Side-chain replacements in a minibinder against an HNH domain-containing protein

The target was an HNH domain-containing protein from Bacteroidales.

Target sequence: MIDKDRVYTKKVYKIPKTSKKQGVKNRKIAKIKVFLNPVCACKNCNNASVDPAHLLPRSTFPEYYVEEWNLVGMCRFCHNKYDNDLEFRQKQTHLIEIVKAHDELAANRYFRL

Starting binder sequence: QLISEEEYDRLYDRSEELIRQAGENYDEGKAKGEKDWGIDSPENKALNKEILELAIIRHEYAMEKRALAAQ

The predicted pose of the binder on its target:
């Protein structure tokens, strides 16, 4: 049995900006991060994953925020393009299939299928 | 073959520091208007390679520990 909840951040000296419930979600995402593929998930990218990227965004689909299937590793550049460039996002057909397997209506909406 | 937990913790700390540095480099490249935020610069290519090497080791350790815990 190994406790890997070790935290390497500075102590908070005043009231945190995040709620206790949000703090639990952030820790869950951090634990999922270590299991994400170390290579960027986007097509034709061989860069290291540096971000846990949401396949479906929190703003529109908050119910999937901490779901493991909704998180993949991406490099910072691809993460930005995935979030902000519909044509780039639509080309990630392998990621679209992951989302379709869990919520086809959400996939149709977010990827404009 | 798993590395020790102590070695894993050291690699985790090292890789997180390099990832933080990479994020700063990308933000700087973006602010300077560099092509693709400077991802192909010699510094960023070298950083990416080291991060990837460490991330593979971290990932294999984490996946193996998860698999063992599921038994």
């Amino acid at each position: 049995m190994i406790d890997k909840d070790r935290v390497y951040t500075k102590k908070v000296y005043k009231i945190p900006k995040t709620s206790k419930k949000q703090g639990v979600k952030n820790r869950k995402i951090a634990k999922i991060k270590v299991f994400l593929n170390p290579v960027c998930a986007c097509k034709n990218c061989n860069n290291a994953s540096v971000d846990p990227a949401h396949l479906l965004p929190r703003s529109t689909f908050p119910e999937y925020y901490v779901e493991e299937w909704n998180l993949v590793g991406m490099c910072r550049f691809c993460h930005n393009k995935y979030d902000n460039d519909l044509e780039f996002r639509q080309k990630q057909t392998h990621l679209i299939e992951i989302v379709k397997a869990h919520d086809e209506l959400a996939a149709n909406r977010y990827f404009r299928l | 073959q798993l590395i020790s937990e102590e070695e894993y913790d050291r690699l985790y700390d090292r890789s997180e520091e390099l990832i933080r540095q990479a994020g700063e480099n990308y933000d700087e490249g973006k602010a300077k208007g560099e092509k693709d935020w400077g991802i192909d610069s010699p510094e960023n290519k070298a950083l990416n390679k080291e991060i990837l090497e460490l991330a593979i080791i971290r990932h294999e350790y984490a996946m193996e520990k998860r698999a063992l815990a599921a038994q």

All structures and binding outcomes described here were computed predictions, and none was measured.

The first round made the replacement E16R in the binder's first helix, and computed binding was essentially unchanged. E16 had formed a salt bridge with the target's K33, whereas arginine, positive like the lysine, found no lasting partner. The binder shifted, losing the salt bridge from its R66 to the target's E68 and a hydrogen bond from its N48, while its I39 met the target's F77, perhaps in compensation. The starting design remained the parent, the best design so far and the basis for the next replacement.

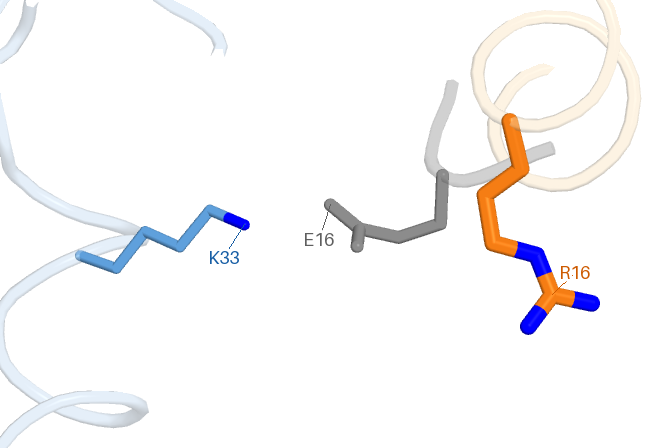
E16R beside the target's K33, with the old side chain in gray, the new one in orange and target residues in blue. Throughout, dashed lines are the polar contacts of just the one model drawn; the text goes by what most predictions agree on, which may be fewer bonds.

In round two, D9E in the first helix was predicted to improve binding. Neither aspartate nor the longer glutamate kept a contact with the target, so the benefit appeared indirect. Along the same helix, Y12 now rested against the target's V34, while the target's R76 gained a hydrogen bond from the binder's G23 backbone and a salt bridge from its D27. D9E was carried forward.

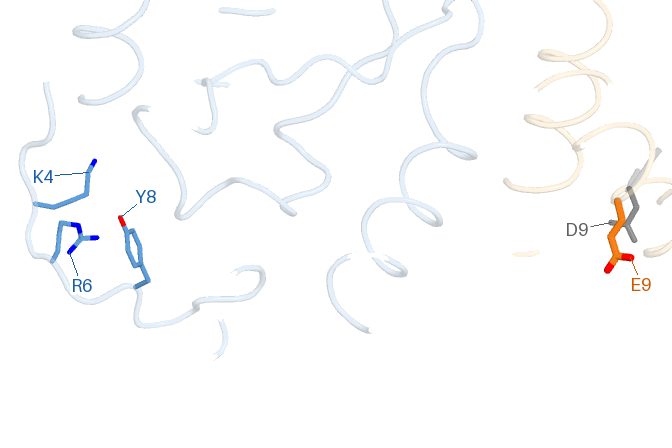
D9E shown with the target's K4, R6 and Y8.

Round three tried I19Q, also in the first helix, and computed binding went up. Isoleucine had lain against the target's V50. Glutamine preserved that contact and added a hydrogen bond to the target's K33, suggesting that this site suited a carbon stem with a polar tip. The binder's Y26 also gained packing against the target's C75 and F77, and its H59 a hydrogen bond to the target's V34 backbone. This variant became the parent.

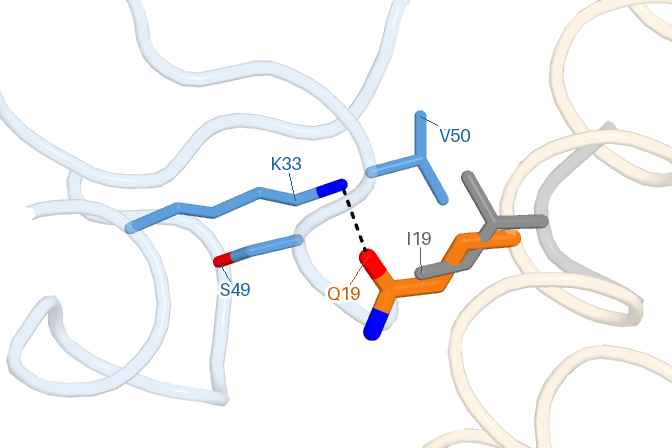
I19Q with the target's K33, S49 and V50.

N48Q, in the second helix, scored far below the parent in round four. Asparagine had fitted against the target's loop residues N47 and A48 while hydrogen bonding to the A48 backbone. Glutamine kept the bond but lost the packing. Its extra methylene probably made the same amide a poorer fit to the loop, and N48 was retained.

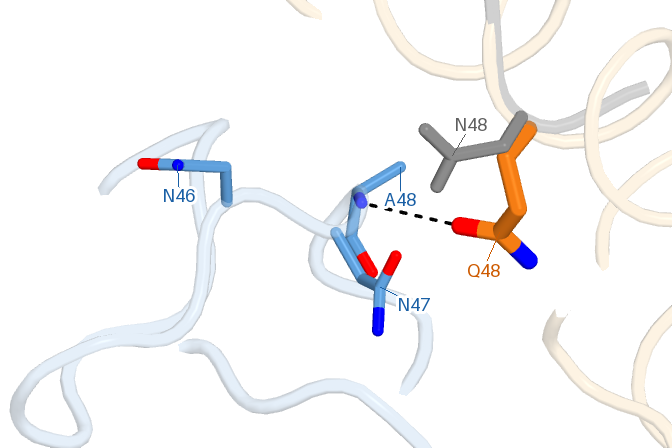
N48Q next to the target's N46, N47 and A48.

Round five placed R58F in the second helix and was predicted to weaken binding greatly. Arginine had leaned on the target's V34, but phenylalanine, although more hydrophobic, made no stable contact. The binder changed position, and its first helix lost the Y12 contact with the target's V34 and the links from E16 and Q19 to the target's K33. The replacement was discarded.

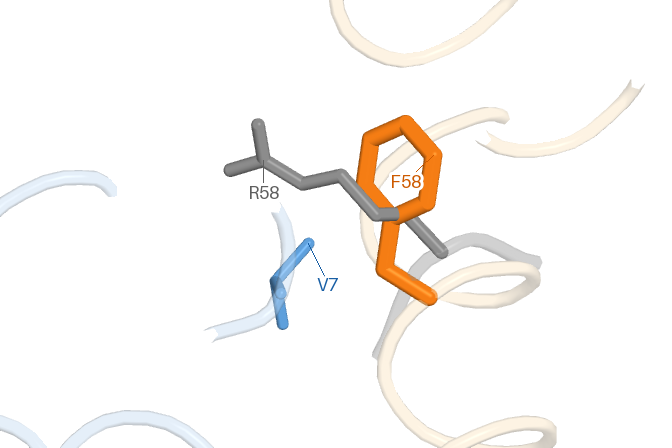
R58F with the target's V7, the old binder superimposed on the new pose.

Round six combined N48T and R66W in the second helix, and computed binding fell steeply. In the parent, N48 had engaged the target's N47 and A48, while R66 had lain against the target's F35 and paired with its E68. Threonine lacked the amide and tryptophan the charge, but the variant could not be placed reliably on the target, and neither replacement could be blamed alone. Both were dropped.

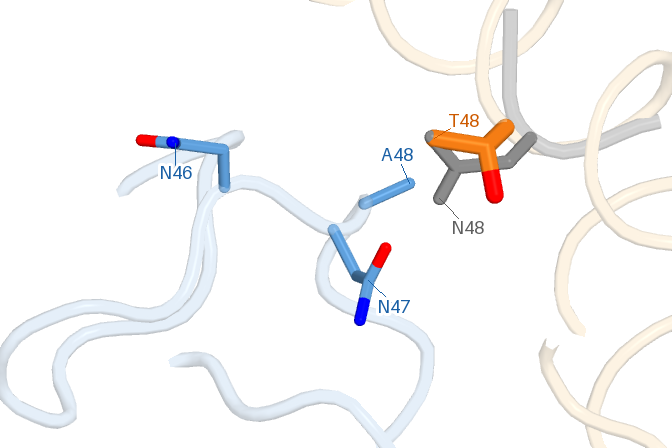
N48T superimposed on the parent's pose, with the target's N46, N47 and A48.

Y12L in the first helix and H59W in the second, paired in round seven, were predicted to impair binding severely. Leucine lost tyrosine's contact with the target's V34. Tryptophan still covered the target's F35 and P38, but exchanged histidine's hydrogen bonds to the V34 and L36 backbone for bonding to that of F35. The binder's R58 gained hydrogen bonds to the target backbone, while its E16 lost its salt bridge. Either replacement might have caused the decline, and neither was kept.

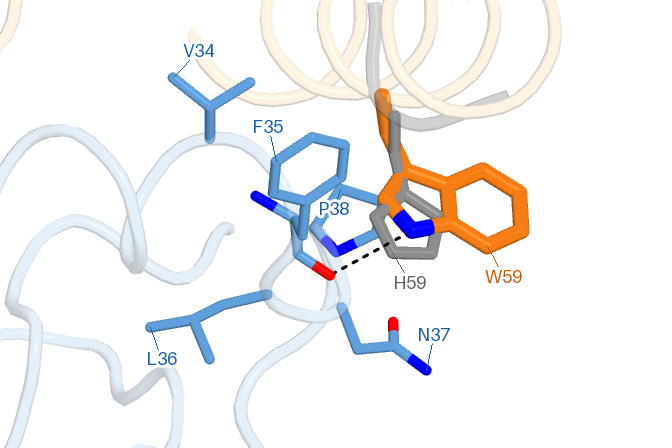
H59W among the target's V34, F35, L36, N37 and P38.

With G23D in round eight, computed binding went down. This first-helix glycine had hydrogen bonded through its backbone to the target's R76, and aspartate formed a salt bridge with the same residue. The binder moved, however, separating its Y12 from the target's V34 and breaking the bonds from its E16 and Q19 to the target's K33. The new charge pair apparently did not repay those losses, so glycine stayed.

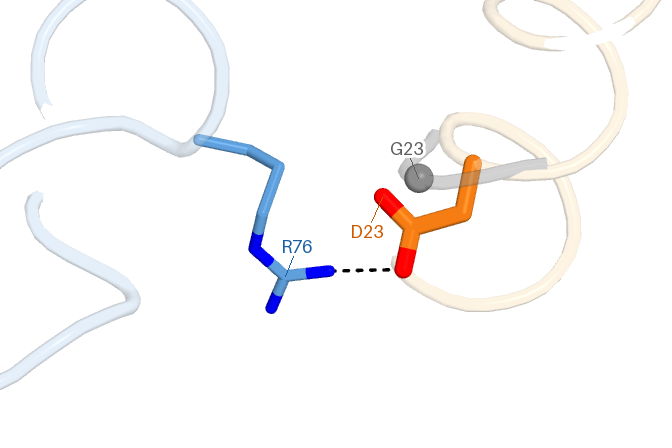
G23D and the target's R76, with the old binder overlaid on the new pose.

Round nine joined A31R in the first helix with I51Q in the second, and the variant scored above the parent. Position 31 had no persistent target contact before or after. Q51 maintained isoleucine's packing against the target's A48 and added a hydrogen bond to the backbone of its S49. That bond offered a plausible explanation, since loops often leave backbone groups available to an amide, but neither replacement was tested alone. Both entered the new parent.

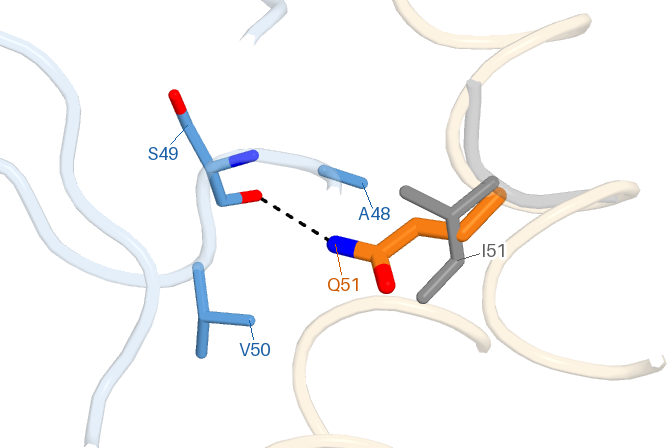
I51Q alongside the target's A48, S49 and V50.

In round ten, E16D in the first helix and R66F in the second sent computed binding sharply down. The original residues had formed salt bridges with the target's K33 and E68, respectively. Aspartate's shorter reach and phenylalanine's lack of charge could each have disturbed a bridge, but the modelled complex was too uncertain to tell. The parent was unchanged.

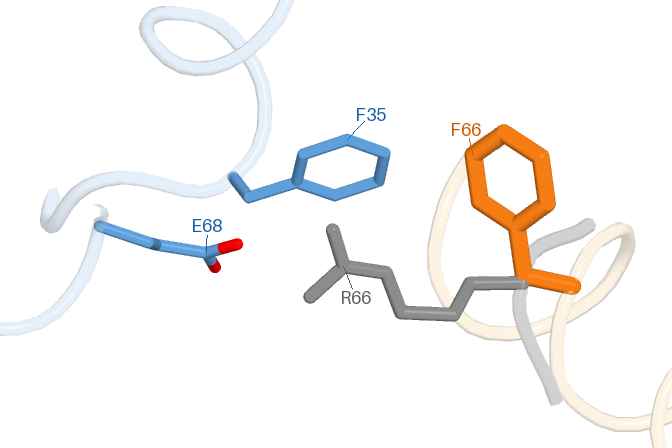
R66F overlaid on the parent's pose, with the target's F35 and E68.

I56L, the second-helix replacement of round eleven, was predicted to weaken binding markedly. Both isomers touched the target's P38, so the local contact did not explain the result. Nearby, the binder's R58 lost its packing against the target's V34, and its H59 lost the hydrogen bond to that residue. Moving the side-chain branch may have altered how the helix sat, and isoleucine was retained.

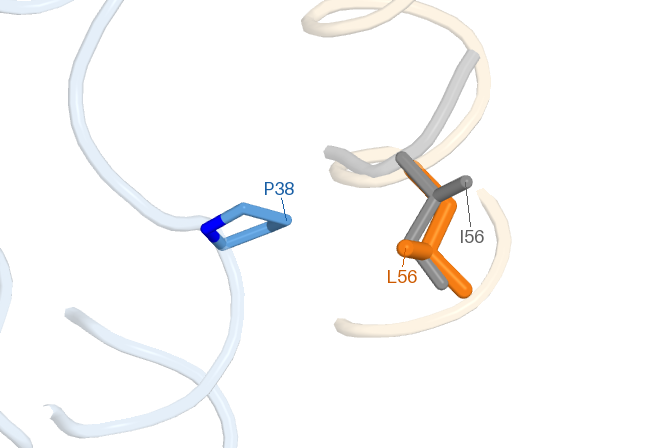
I56L beside the target's P38.

Round twelve coupled A22I in the first helix with R58F in the second and scored well below the parent. Alanine had only grazed the target's V50, and isoleucine held no contact. Phenylalanine removed a positive charge near the target's K33, but also gave up arginine's contact with its V34. The binder shifted and shed the same Y12, E16 and Q19 interactions as in round five, suggesting that R58F could account for much of the decline. Neither replacement was adopted.

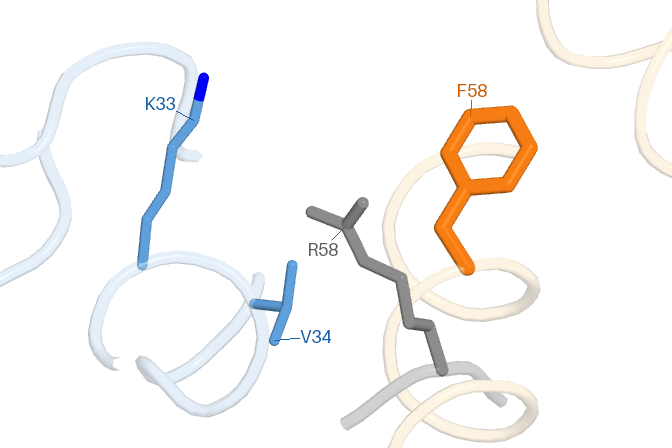
R58F with the target's K33 and V34.

A22M and Y26G, both in the first helix, were predicted to impair binding heavily in round thirteen. Methionine packed against the target's V50 more fully than alanine had. Glycine, however, retained nothing of tyrosine's broad contact with the target's V50, C75, R76 and F77, and the binder's Q51, L52 and R58 also lost interactions. Removing the ring in favor of a poor helix former seemed the likelier cause, although the pairing left this unproven. The parent stood.

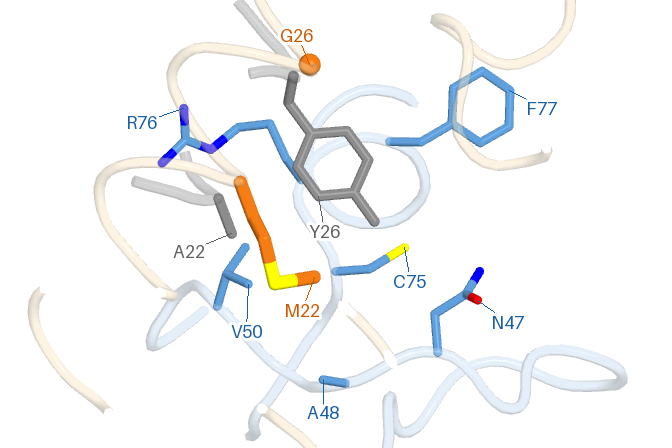
Y26G and A22M with the target's N47, A48, V50, C75, R76 and F77.

Round fourteen made R66V near the end of the second helix, and computed binding dropped a long way. Valine still touched the target's F35 but could not form arginine's salt bridge with its E68. Farther off, the binder's Y12 and Y26 lost packing. Hydrophobic contact alone therefore seemed insufficient here, consistent with the earlier pairs containing R66W and R66F. Arginine was kept.

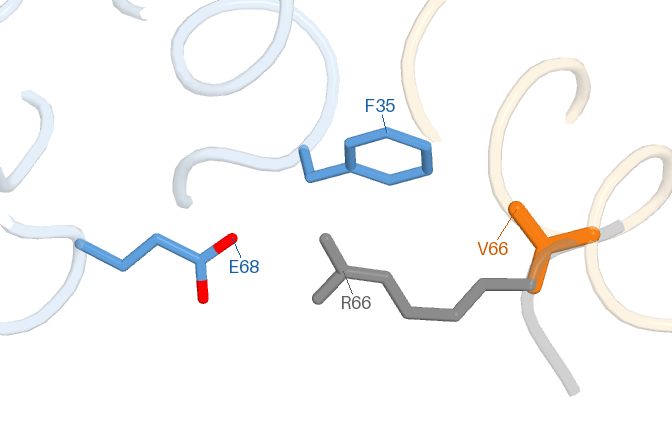
R66V near the target's F35 and E68.

D36K in the binder's connecting loop and R58E in its second helix together scored far below the parent in round fifteen. D36 had rested against the target's F77, and R58 against its V34. Glutamate at position 58 might have been expected to attract the target's nearby K33, but the two charge reversals yielded no trustworthy arrangement of the complex. Their separate effects remained unknown, and both were set aside.

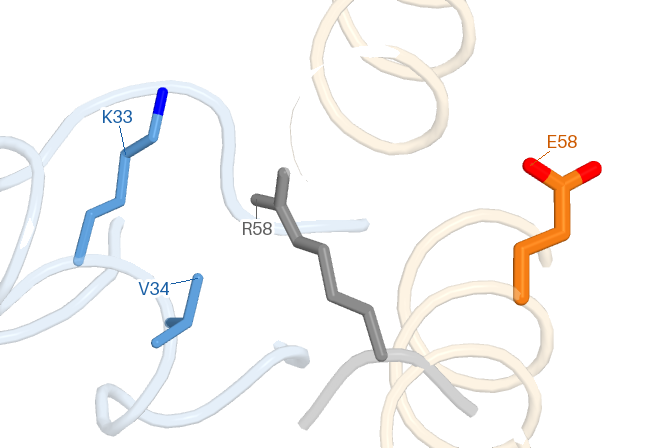
R58E placed on the parent's pose, with the target's K33 and V34.

In round sixteen, L52W in the second helix was predicted to weaken binding substantially. Leucine had nestled among the target's P38, V39 and A48, and tryptophan kept V39 and A48 but lost P38. The binder's A55 picked up the proline, while its R58 and H59 lost their hold on the target's V34. The indole was probably too bulky to fit without displacing its neighbors, and leucine remained.

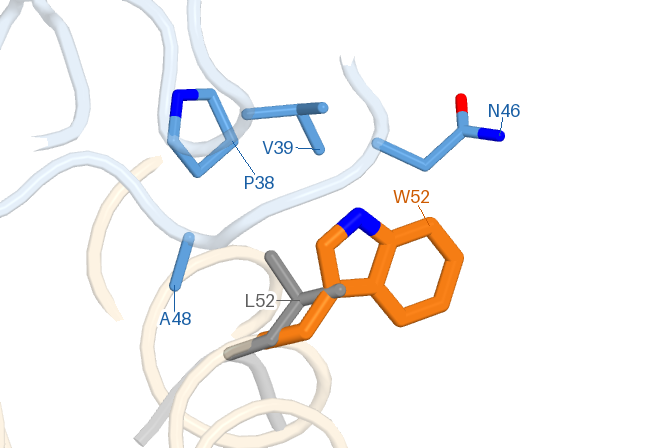
L52W among the target's P38, V39, N46 and A48.

Round seventeen introduced D27A in the first helix and W37P in the loop, and computed binding went down greatly. D27 had paired with the target's R76, while W37 had spread across its R76, F77 and N80. Losing both the charge and the ring plausibly undermined recognition of this target helix, though no dependable model emerged to show new contacts or apportion the effect. The pair was not carried forward.

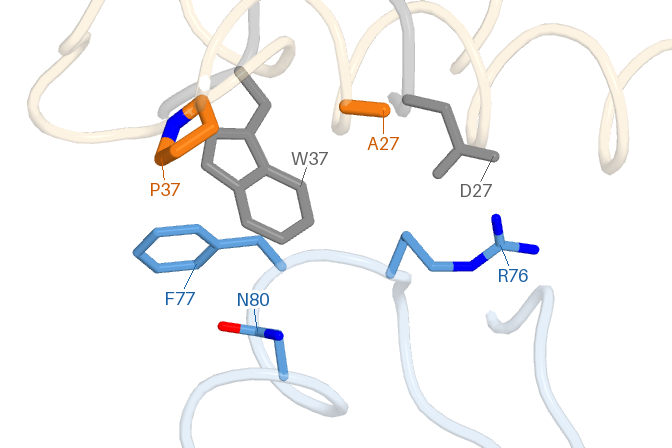
W37P and D27A with the target's R76, F77 and N80.

A62Q, in the second helix, scored much lower than the parent in round eighteen. Like alanine, glutamine contacted the target's V34 and F35, but it added no hydrogen bond of its own. The binder's R58 no longer sat close to the target's K33 or V34, and its H59 lost the bond to the V34 backbone. Crowding by the longer side chain may have outweighed a new hydrogen bond between the binder's N48 and the target's N47. Alanine stayed.

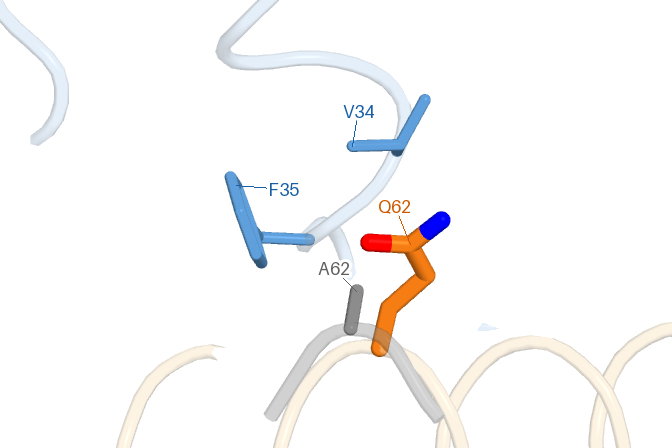
A62Q next to the target's V34 and F35.

Round nineteen tested Y12V in the first helix, which was predicted to impair binding greatly. Tyrosine had reached the target's V34, whereas valine, like leucine earlier, did not. The binder's E16 also lost its salt bridge to the target's K33, and its R58 lost contact with V34. The position appeared to need the reach of the aromatic ring, and the replacement was rejected.

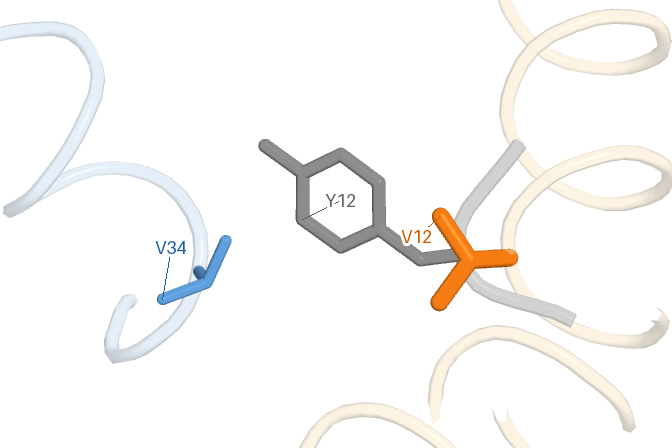
Y12V with the target's V34.

The best design overall was the parent established in round nine, carrying D9E, I19Q, A31R and I51Q. Its computed binding was far above that of the starting design, and its interface was predicted with confidence.

Final binder sequence: QLISEEEYERLYDRSEELQRQAGENYDEGKRKGEKDWGIDSPENKALNKEQLELAIIRHEYAMEKRALAAQ

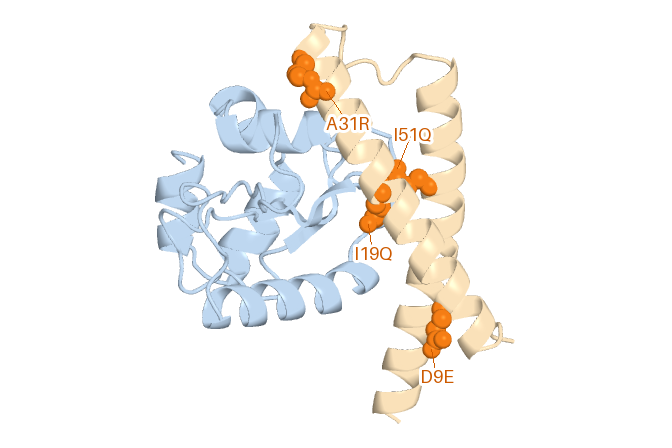
The whole final complex, with the target in pale blue, the binder in pale orange and side chains that differ from the start as orange spheres.

Taken together, the predictions favored a binder that combined close packing with well-placed polar groups. Around the target's K33, V34 and F35, they favored the long aromatic Y12, a hydrogen-bonding glutamine at 19, a small alanine at 62 and arginines at 58 and 66, the latter paired with the target's E68. The binder's H59 bonded to the backbone of this segment and its E16 paired with K33, although reversing the charge at 16 alone made little difference. Along the target's loops at P38 and N47 to S49, the preferred binder residues were a short amide at 48, leucine at 52, isoleucine at 56 and, tested only alongside R31, glutamine at 51. Against the target's R76 and F77, the best design presented glycine at 23, aromatic rings at 26 and 37 and aspartates at 27 and 36, with the evidence for all but the glycine coming from paired replacements. Glutamate at 9 was favored without any steady contact of its own.

The predictions disfavored added bulk at binder positions 23, 48, 52 and 62, smaller side chains at 12, altered branching at 56 and hydrophobic substitutes for the arginines at 58 and 66. Computed binding tended to rise when new interactions joined the existing ones, and often fell when the contacts around the target's K33 and V34 came apart.